Student: The target is an XRE family transcriptional regulator with a cupin sensor, from Bacillota.

Target sequence: MKDLNLIIGNKLKDIRNKRNLSLEEVAKLTGVSKAMLGQIERGKSNPTVSTLWKIATGLKISFSLFIDENQEDLKVINQKDISPIIEDNDRMKLYPIFPFDANKGFEIFTIELEPACNHISTPHNEGVEEYIIVTEGEIEIDINNKIFKLQKGNSIRFMANCPHSYKNINQGRSVFQNIILYFK

Starting minibinder: MSSDEESEAYAERLIRELRQILQKVKNGKHVSLPLNPPDVRQIKIFLVEVKPYLRRARRRMRRR

Predicted complex (target, then binder):
């Protein structure tokens, strides 16, 4: 297994080369000095979260891209190869099938809810849409105090700048695909 | 320090910094980074993916 700083540095170099950018041009985009960027690319620095954040923001890439090993354009994504985000005392698993990409403006999760899960989401910014496609079980979605029941094969789209929650009302597991589209 | 020990120490430092950021966000406290909801999710993804760089977690690498 390669050193983490080398993996980060190689990723930065690959992105810069694919975009035909000089170190000086990246420095202007990110606010990180040319000398520091060079040391990072060579694996000679252990950059802080703050430095990596400046780089990701300036280059408009996802922060997780620095260590994301799945860079192939045409690839079957197998959920079993994805480590989920665990929420709600192990009752909710979020699999980032397609993580946020600032150039595309969306993210897609497969979400598994165990029985009795009732997940309350924080409202998104204005202009953000959510699409939900239920593929297993049955859920109840509360959108701004309006209740919708969705079973396998049901879908809903809503503007997500309001209070919303997902509740598993099935006796077993429920599964849905969640697409979040960011306009602004 | 060996290359493996240096890499583990760096990974541990990044995990510590990211967890502190997530804790401040959860508690409604100020964070110095400009964070939107996708950014919080990106931090969580990073925390999951950085685990193989921890010595004790190496043999338990599971990606699901």
């Amino acid at each position: 297994m390669k050193d983490l700083n080398l993996i980060i540095g190689n990723k930065l170099k690959d992105i810069r080369n694919k975009r035909n950018l000089s170190l000086e041009e990246v420095a202007k985009l990110t606010g990180v000095s040319k000398a520091m960027l060079g040391q990072i690319e060579r694996g000679k620095s252990n950059p802080t979260v703050s430095t990596l954040w400046k780089i990701a923001t300036g280059l408009k890439i996802s922060f997780s891209l620095f260590i994301d090993e799945n860079q192939e354009d045409l690839k079957v994504i197998n959920q079993k190869d994805i480590s989920p985000i665990i929420e709600d005392n192990d009752r909710m698993k979020l699999y980032p099938i397609f993580p946020f990409d600032a150039n595309k403006g969306f993210e897609i999760f497969t979400i598994e809810l165990e029985p009795a899960c009732n997940h309350i989401s924080t409202p998104h910014n204005e202009g953000v849409e959510e699409y939900i496609i239920v593929t297993e079980g049955e859920i109840e979605i509360d959108i701004n105090n309006k209740i919708f029941k969705l079973q396998k094969g049901n879908s809903i789209r809503f503007m997500a700048n309001c209070p919303h929650s997902y509740k598993n009302i099935n006796q077993g597991r429920s599964v849905f695909q969640n697409i979040i589209l960011y306009f602004k | 320090m060996s290359s493996d020990e240096e890499s583990e120490a760096y990974a541990e430092r990044l995990i510590r910094e990211l967890r502190q950021i997530l804790q401040k966000v959860k508690n409604g406290k100020h964070v110095s980074l400009p964070l939107n909801p996708p950014d919080v999710r990106q931090i969580k993804i990073f925390l999951v993916e950085v685990k193989p760089y921890l010595r004790r977690a190496r043999r338990r690498m599971r990606r699901r």

Tutor: All structures and outcomes here are computed rather than measured, so real binding may differ.

Student: What happens in the first trial, with A11Q and R13K in the binder's first helix?

Tutor: Computed binding goes down. Q11 rests against the target's L4, which alanine only grazed, but K13 loses arginine's hydrogen bond to the target's N46 backbone. That loss may outweigh the added packing. The starting design remains the running best.

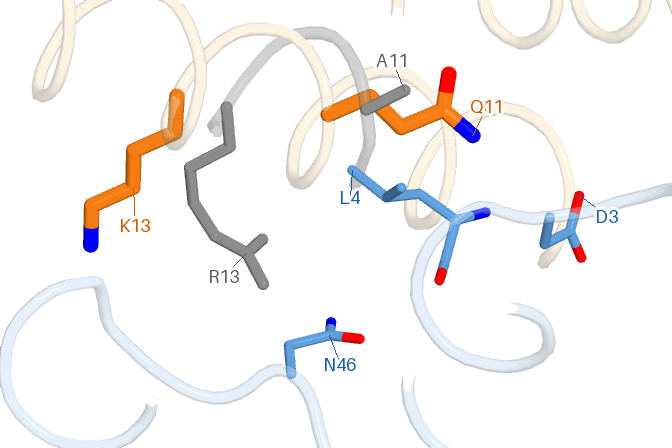
A11Q and R13K near the target's D3, L4 and N46, with old side chains gray, new ones orange and target residues blue. Dashes in these pictures mark polar contacts in a single prediction; a bond that most other predictions lack is treated as absent in the text.

Student: What about D39G and E49K, in the second helix?

Tutor: Computed binding goes up, and both swaps enter the running best. G39 gives up most of aspartate's contact with the target's W53. K49 still lies against the target's I67 and adds a salt bridge to D68. A positive charge plausibly suits that acidic neighbor better than glutamate, though either swap could be responsible.

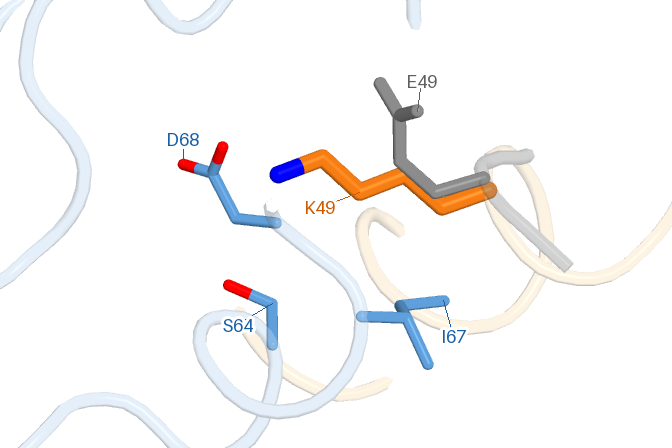
E49K beside the target's S64, I67 and D68.

Student: And S7A with Y10A?

Tutor: This pair lowers computed binding. The binder's Y10 spreads across the target's L4, N5, I8, N46 and P47, and hydrogen-bonds to the P47 backbone. Alanine reaches only N46. A7 also loses serine's hydrogen bond to the target's L4 backbone, so both swaps strip away contacts.

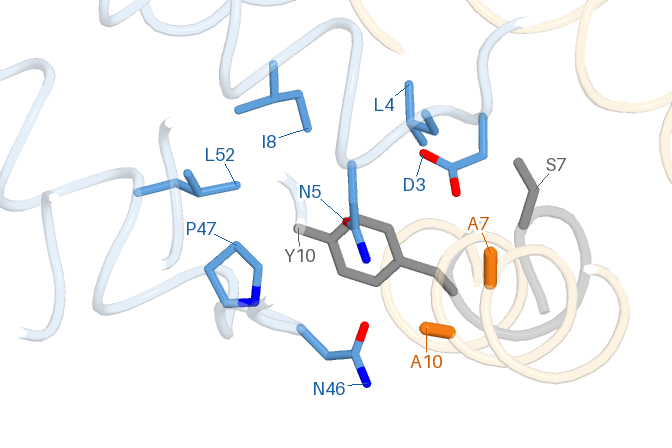
Y10A and S7A near the target's D3, L4, N5, I8, N46 and P47.

Student: How does E17D fare with N36Y, in the loop between the helices?

Tutor: Computed binding falls. The shorter D17 still touches the target's V49 but loses the hydrogen bond to its backbone. Y36 finds new packing on the target's N125, V128 and Y182, while the neighboring binder residues P34 and L35 lose contacts with its W53. The bulky ring may pull the loop out of place.

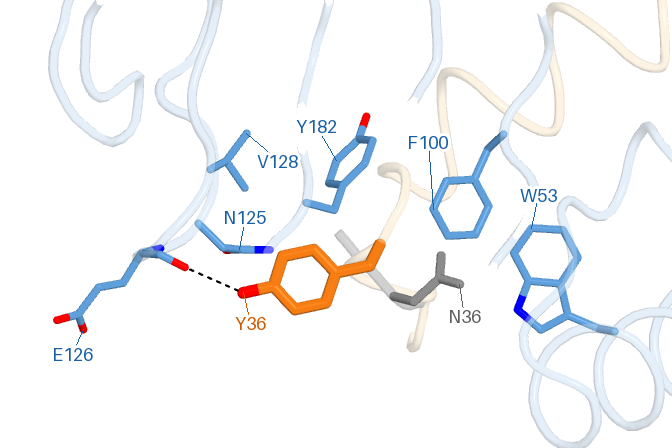
N36Y with the target's W53, F100, N125, V128 and Y182.

Student: What comes of Y10I and P38L?

Tutor: They bring computed binding down. I10 keeps the target's L4, N5 and N46 but loses I8 and P47, hydrogen bond included. L38, early in the second helix, meets the target's F100 and Y182 just as proline did. Position 10 is the likelier cause, since isoleucine lacks tyrosine's reach and hydroxyl.

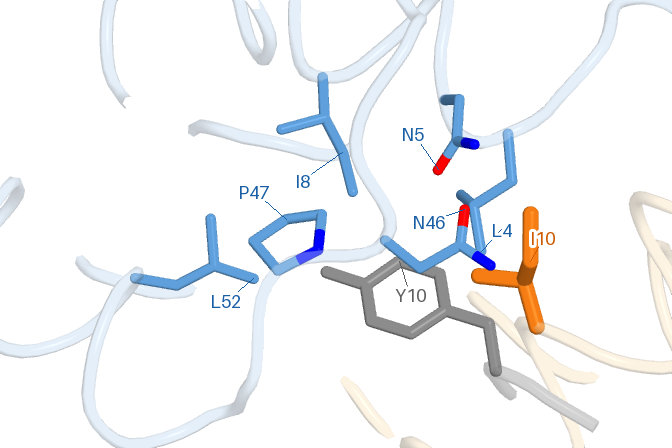
Y10I among the target's L4, N5, I8, N46 and P47.

Student: Suppose the swaps are Y10Q and L18F.

Tutor: Computed binding drops sharply. Q10 hydrogen-bonds to the target's N5 and touches N46, but leaves the nonpolar L4, I8 and P47. In the same helix, F18 keeps leucine's contacts with the target's V49 and F63 and adds W53. A polar amide seems a poor substitute for the ring at 10, although crowding by F18 could contribute.

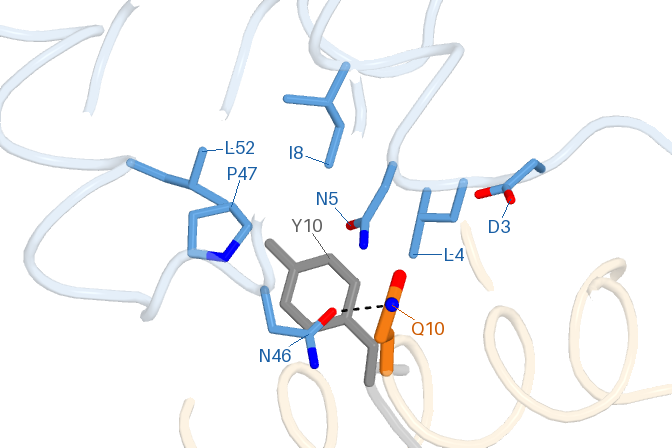
Y10Q near the target's L4, N5, I8, N46 and P47.

Student: What do K44L and K49M do in the second helix?

Tutor: Down goes computed binding. L44 stays against the target's I85, and M49 against its I67 and D68, but the salt bridges to E87 and D68 disappear. Lysine offers both a hydrocarbon stem and a charged tip, and these mixed surfaces appear to use both.

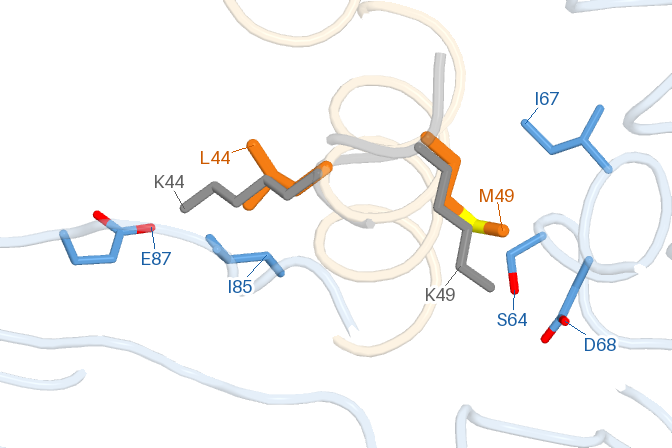
K49M and K44L with the target's I67, D68, I85 and E87.

Student: And Y10I together with K49Q?

Tutor: There is a large fall in computed binding. I10 holds only the target's N5 and N46, while the neutral Q49 keeps I67 but cannot form the salt bridge to D68. The fall exceeds that of Y10I with P38L, hinting that the charge at 49 matters.

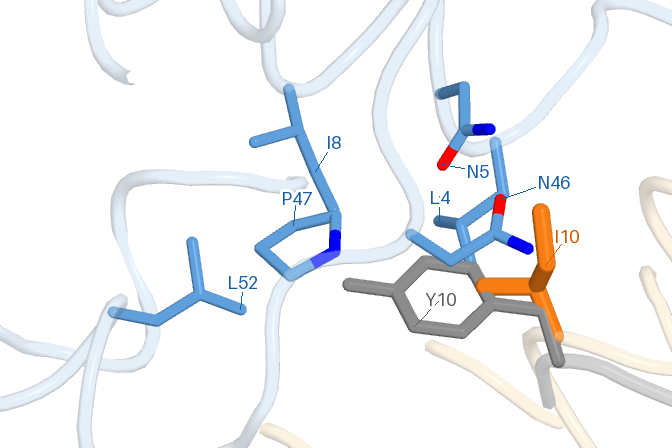
Y10I beside the target's L4, N5, I8, N46 and P47.

Student: How about K49R and R55G?

Tutor: Computed binding stays about level, and the running best stands. R49 preserves the packing on the target's I67 and the bridge to D68, adding a hydrogen bond to the S64 backbone. Either long, positive side chain seems to serve. Farther along that helix, binder position 55 has no lasting target contact before or after.

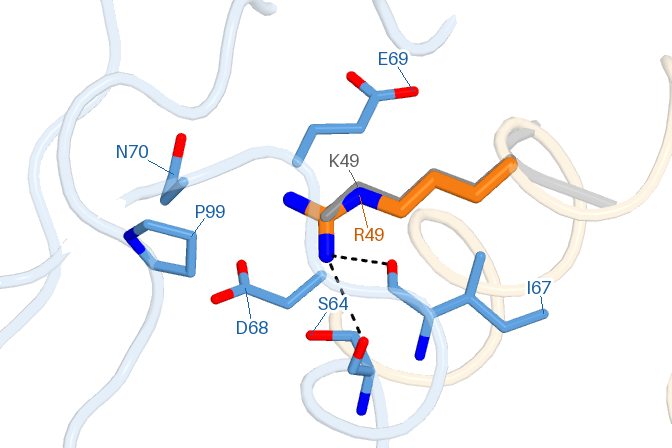
K49R with the target's S64, I67 and D68.

Student: What follows from P38V and P52M?

Tutor: Computed binding rises, so both join D39G and E49K in the running best. V38 meets the target's F100 and Y182 as proline did, and M52 trades contact with its M1 for a glancing touch on S83. These contacts hardly explain the gain. Replacing proline within the second helix may let the binder settle better, and its E17, I21 and L33 do gain packing on the target's T48, V49 and S50, respectively.

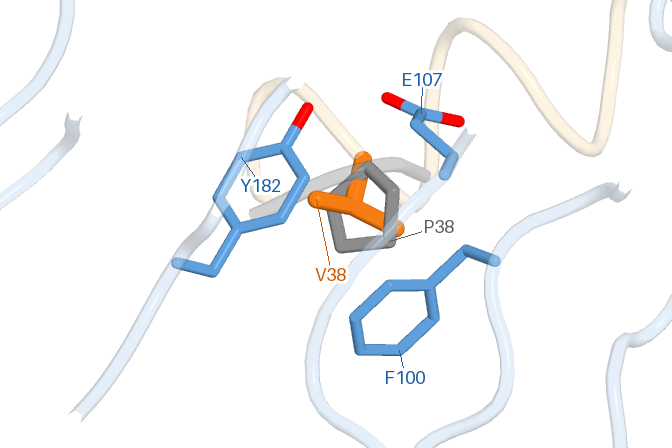
P38V near the target's F100, E107 and Y182.

Student: What about L33Q in the loop and Q42N in the second helix?

Tutor: Little changes in computed binding, and neither is kept. Q33 lets go of the target's S50 but stays on W53. The shorter N42 exchanges hydrogen bonds with the target's S64 for bonding with S62, which may compensate.

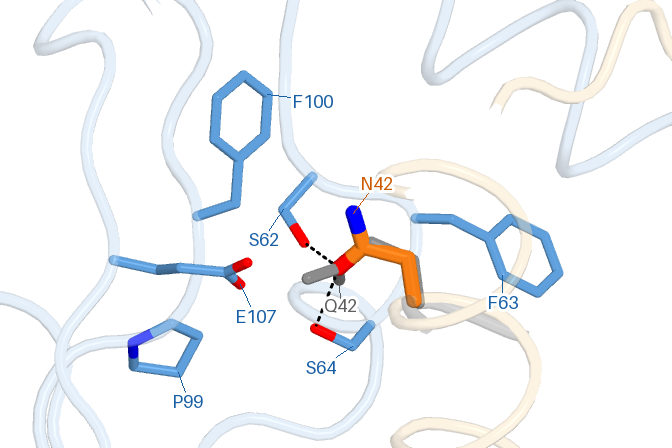
Q42N near the target's S62, F63 and S64.

Student: And if Y10I comes with Q42S?

Tutor: Computed binding goes down steeply. I10 again retains only the target's N5 and N46. S42 merely brushes the target's W53, S62, F63 and S64, with no hydrogen bond replacing glutamine's. Serine is probably too short to do what either amide does, though its share of the loss is uncertain.

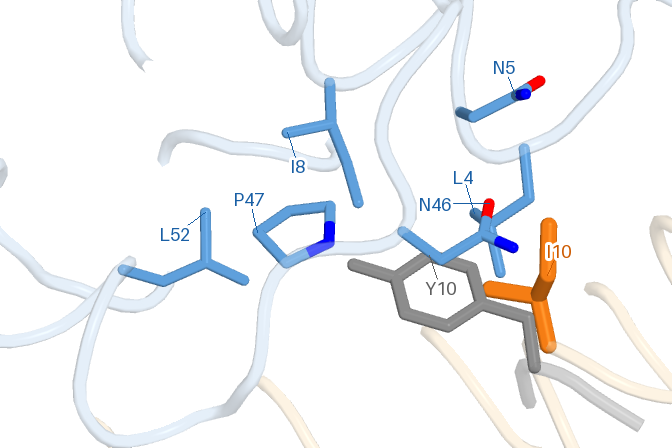
Y10I with the target's L4, N5, I8, N46 and P47.

Student: How do R41F and A57G turn out, both in the second helix?

Tutor: They reduce computed binding. The binder's R41 lies against the target's E107 and F109, forming a salt bridge with E107 and a hydrogen bond with Y182. Phenylalanine can make neither bond and finds no stable contact. Position 57 only skims the target's M1 either way, so R41F looks more responsible, although glycine can also loosen a helix.

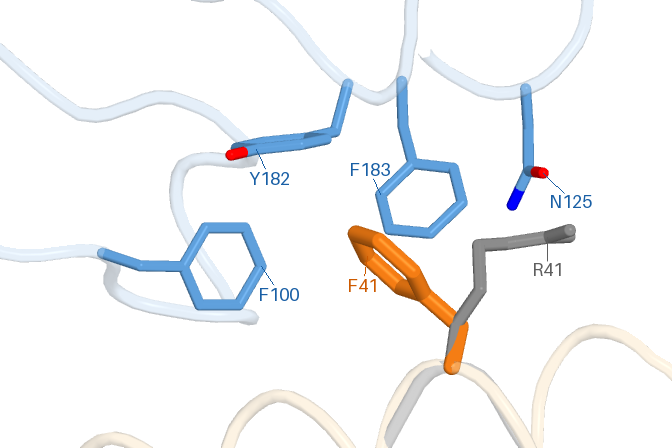
R41F near the target's F100, N125, Y182 and F183, with the old binder laid onto the new pose.

Student: What is the effect of E17H and R56K?

Tutor: Computed binding holds roughly steady, and the running best stays. H17 loses the packing on the target's T48 and V49 and the hydrogen bond to the V49 backbone. K56, late in the second helix, remains on the target's M1 and gains a salt bridge to E69. Either these effects offset each other or neither matters much.

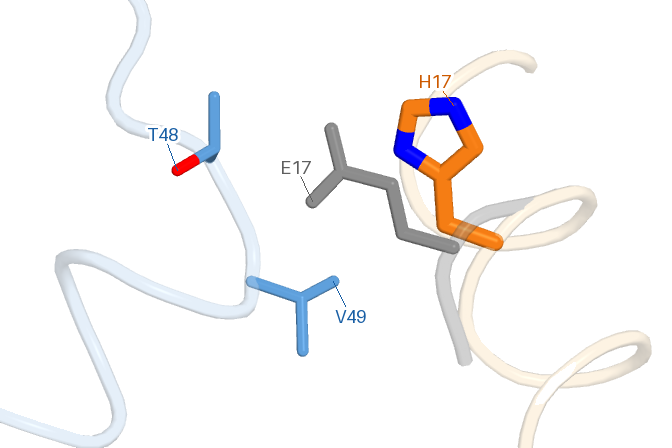
E17H beside the target's T48 and V49.

Student: And Y10W with R41Q?

Tutor: Computed binding declines. W10 covers the same target residues as tyrosine and hydrogen-bonds to the N46 and P47 backbones, although the binder's R13 loses its own bond to N46. Q41 gives up the bridge to the target's E107, the packing on F109 and the bond to Y182. Losing arginine is the likelier cause, so tryptophan's merit remains open.

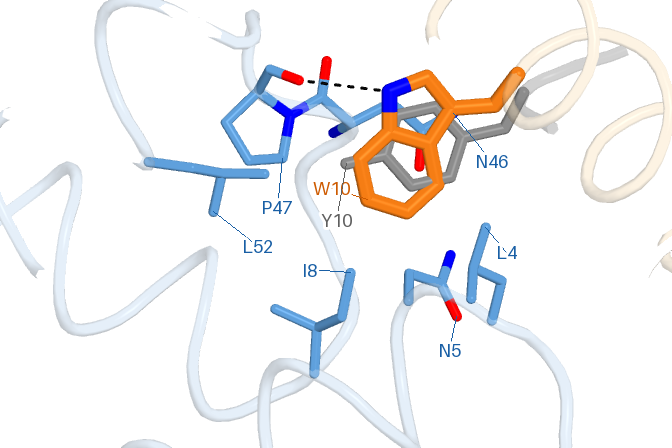
Y10W among the target's L4, N5, I8, N46 and P47.

Student: What happens with E17D and the loop swap L35I?

Tutor: Computed binding scarcely moves, and neither is carried forward. I35 sits on the target's W53 as leucine did. D17 loses T48 and the V49 backbone bond, only grazing V49. That suggests glutamate's contacts are dispensable, and points toward N36Y as the trouble in the earlier pairing with E17D.

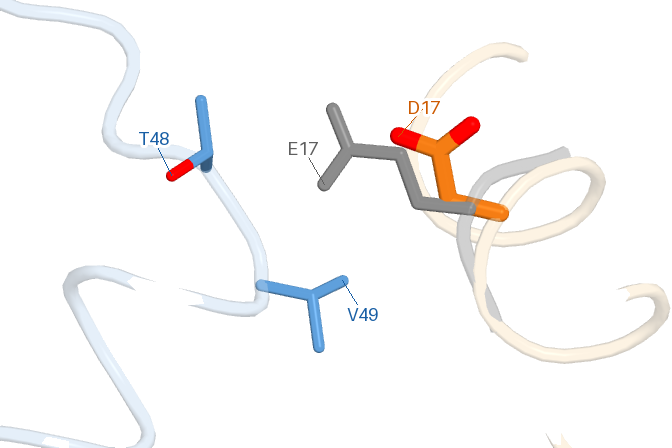
E17D near the target's T48 and V49.

Student: How about L35I with L14F, in the first helix?

Tutor: Computed binding ends up lower. I35 again stays on the target's W53. F14 presses against its L4, I8, V49 and L52, where leucine made only light contact, but the binder's E17, I21 and Q42 each lose an interaction. Since L35I seemed tolerated before, the ring may be wedging the surfaces apart.

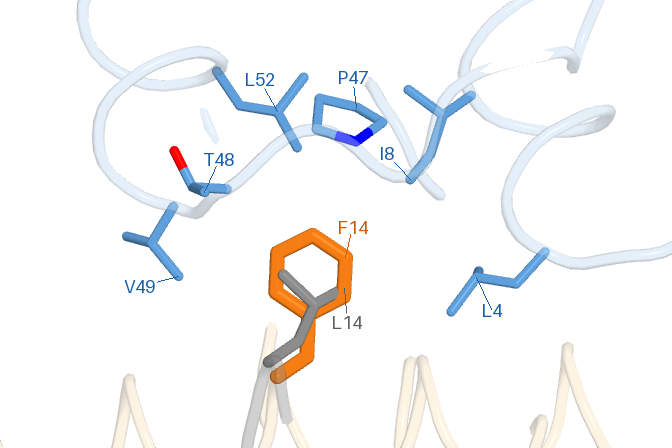
L14F among the target's L4, I8, P47, T48, V49 and L52.

Student: And L14E with L33F?

Tutor: Computed binding goes down by a wide margin. F33 keeps leucine's contacts with the target's S50 and W53. E14 hovers near its P47, T48, V49 and L52 without a charged partner, and the binder's L18 and P34 lose packing on the target's F63 and W53, respectively. A charge in this largely nonpolar spot is probably costly, though F33 may also disturb the loop.

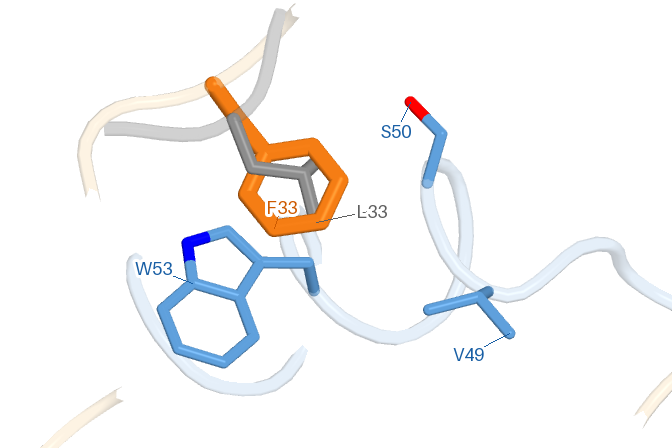
L33F with the target's V49, S50 and W53.

Student: Which design is best overall?

Tutor: The one carrying P38V, D39G, E49K and P52M. Its computed binding is far above the start, and its interface is confidently predicted.

Final sequence: MSSDEESEAYAERLIRELRQILQKVKNGKHVSLPLNPVGVRQIKIFLVKVKMYLRRARRRMRRR

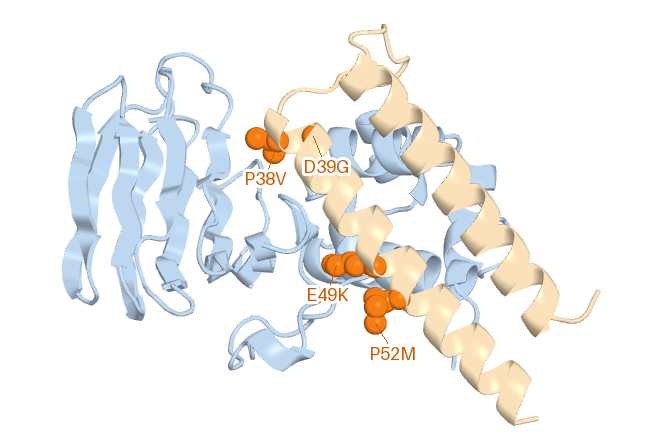
The final complex, with the target pale blue, the binder pale orange and side chains that differ from the start as orange spheres.

Student: So what does this target want from a binder?

Tutor: Swaps came in pairs, so single positions are judged by inference. In the binder's first helix, the predictions favor tyrosine at 10, spanning the target's L4, I8 and P47 and bonding to its backbone, with leucine at 14. Nonpolar side chains at binder positions 18, 33, 35, 43 and 46 cover the target's V49, W53, F63 and I67, and the binder's Y53 covers its N-terminus.

In the second helix, they favor arginine at 41 facing the target's E107, an amide at 42 near its S62 and S64, and lysine at 44 facing its E87. Lysine or arginine suits 49, although in the final model K49 bonds to the target's S64 and I67 backbones instead of bridging to D68. Valine at 38 with methionine at 52 is preferred over the prolines.

The predictions argue against small or nonaromatic residues at binder position 10, a ring or negative charge at 14, a bulky ring at 36, and removing the positive charges at 41, 44 and 49.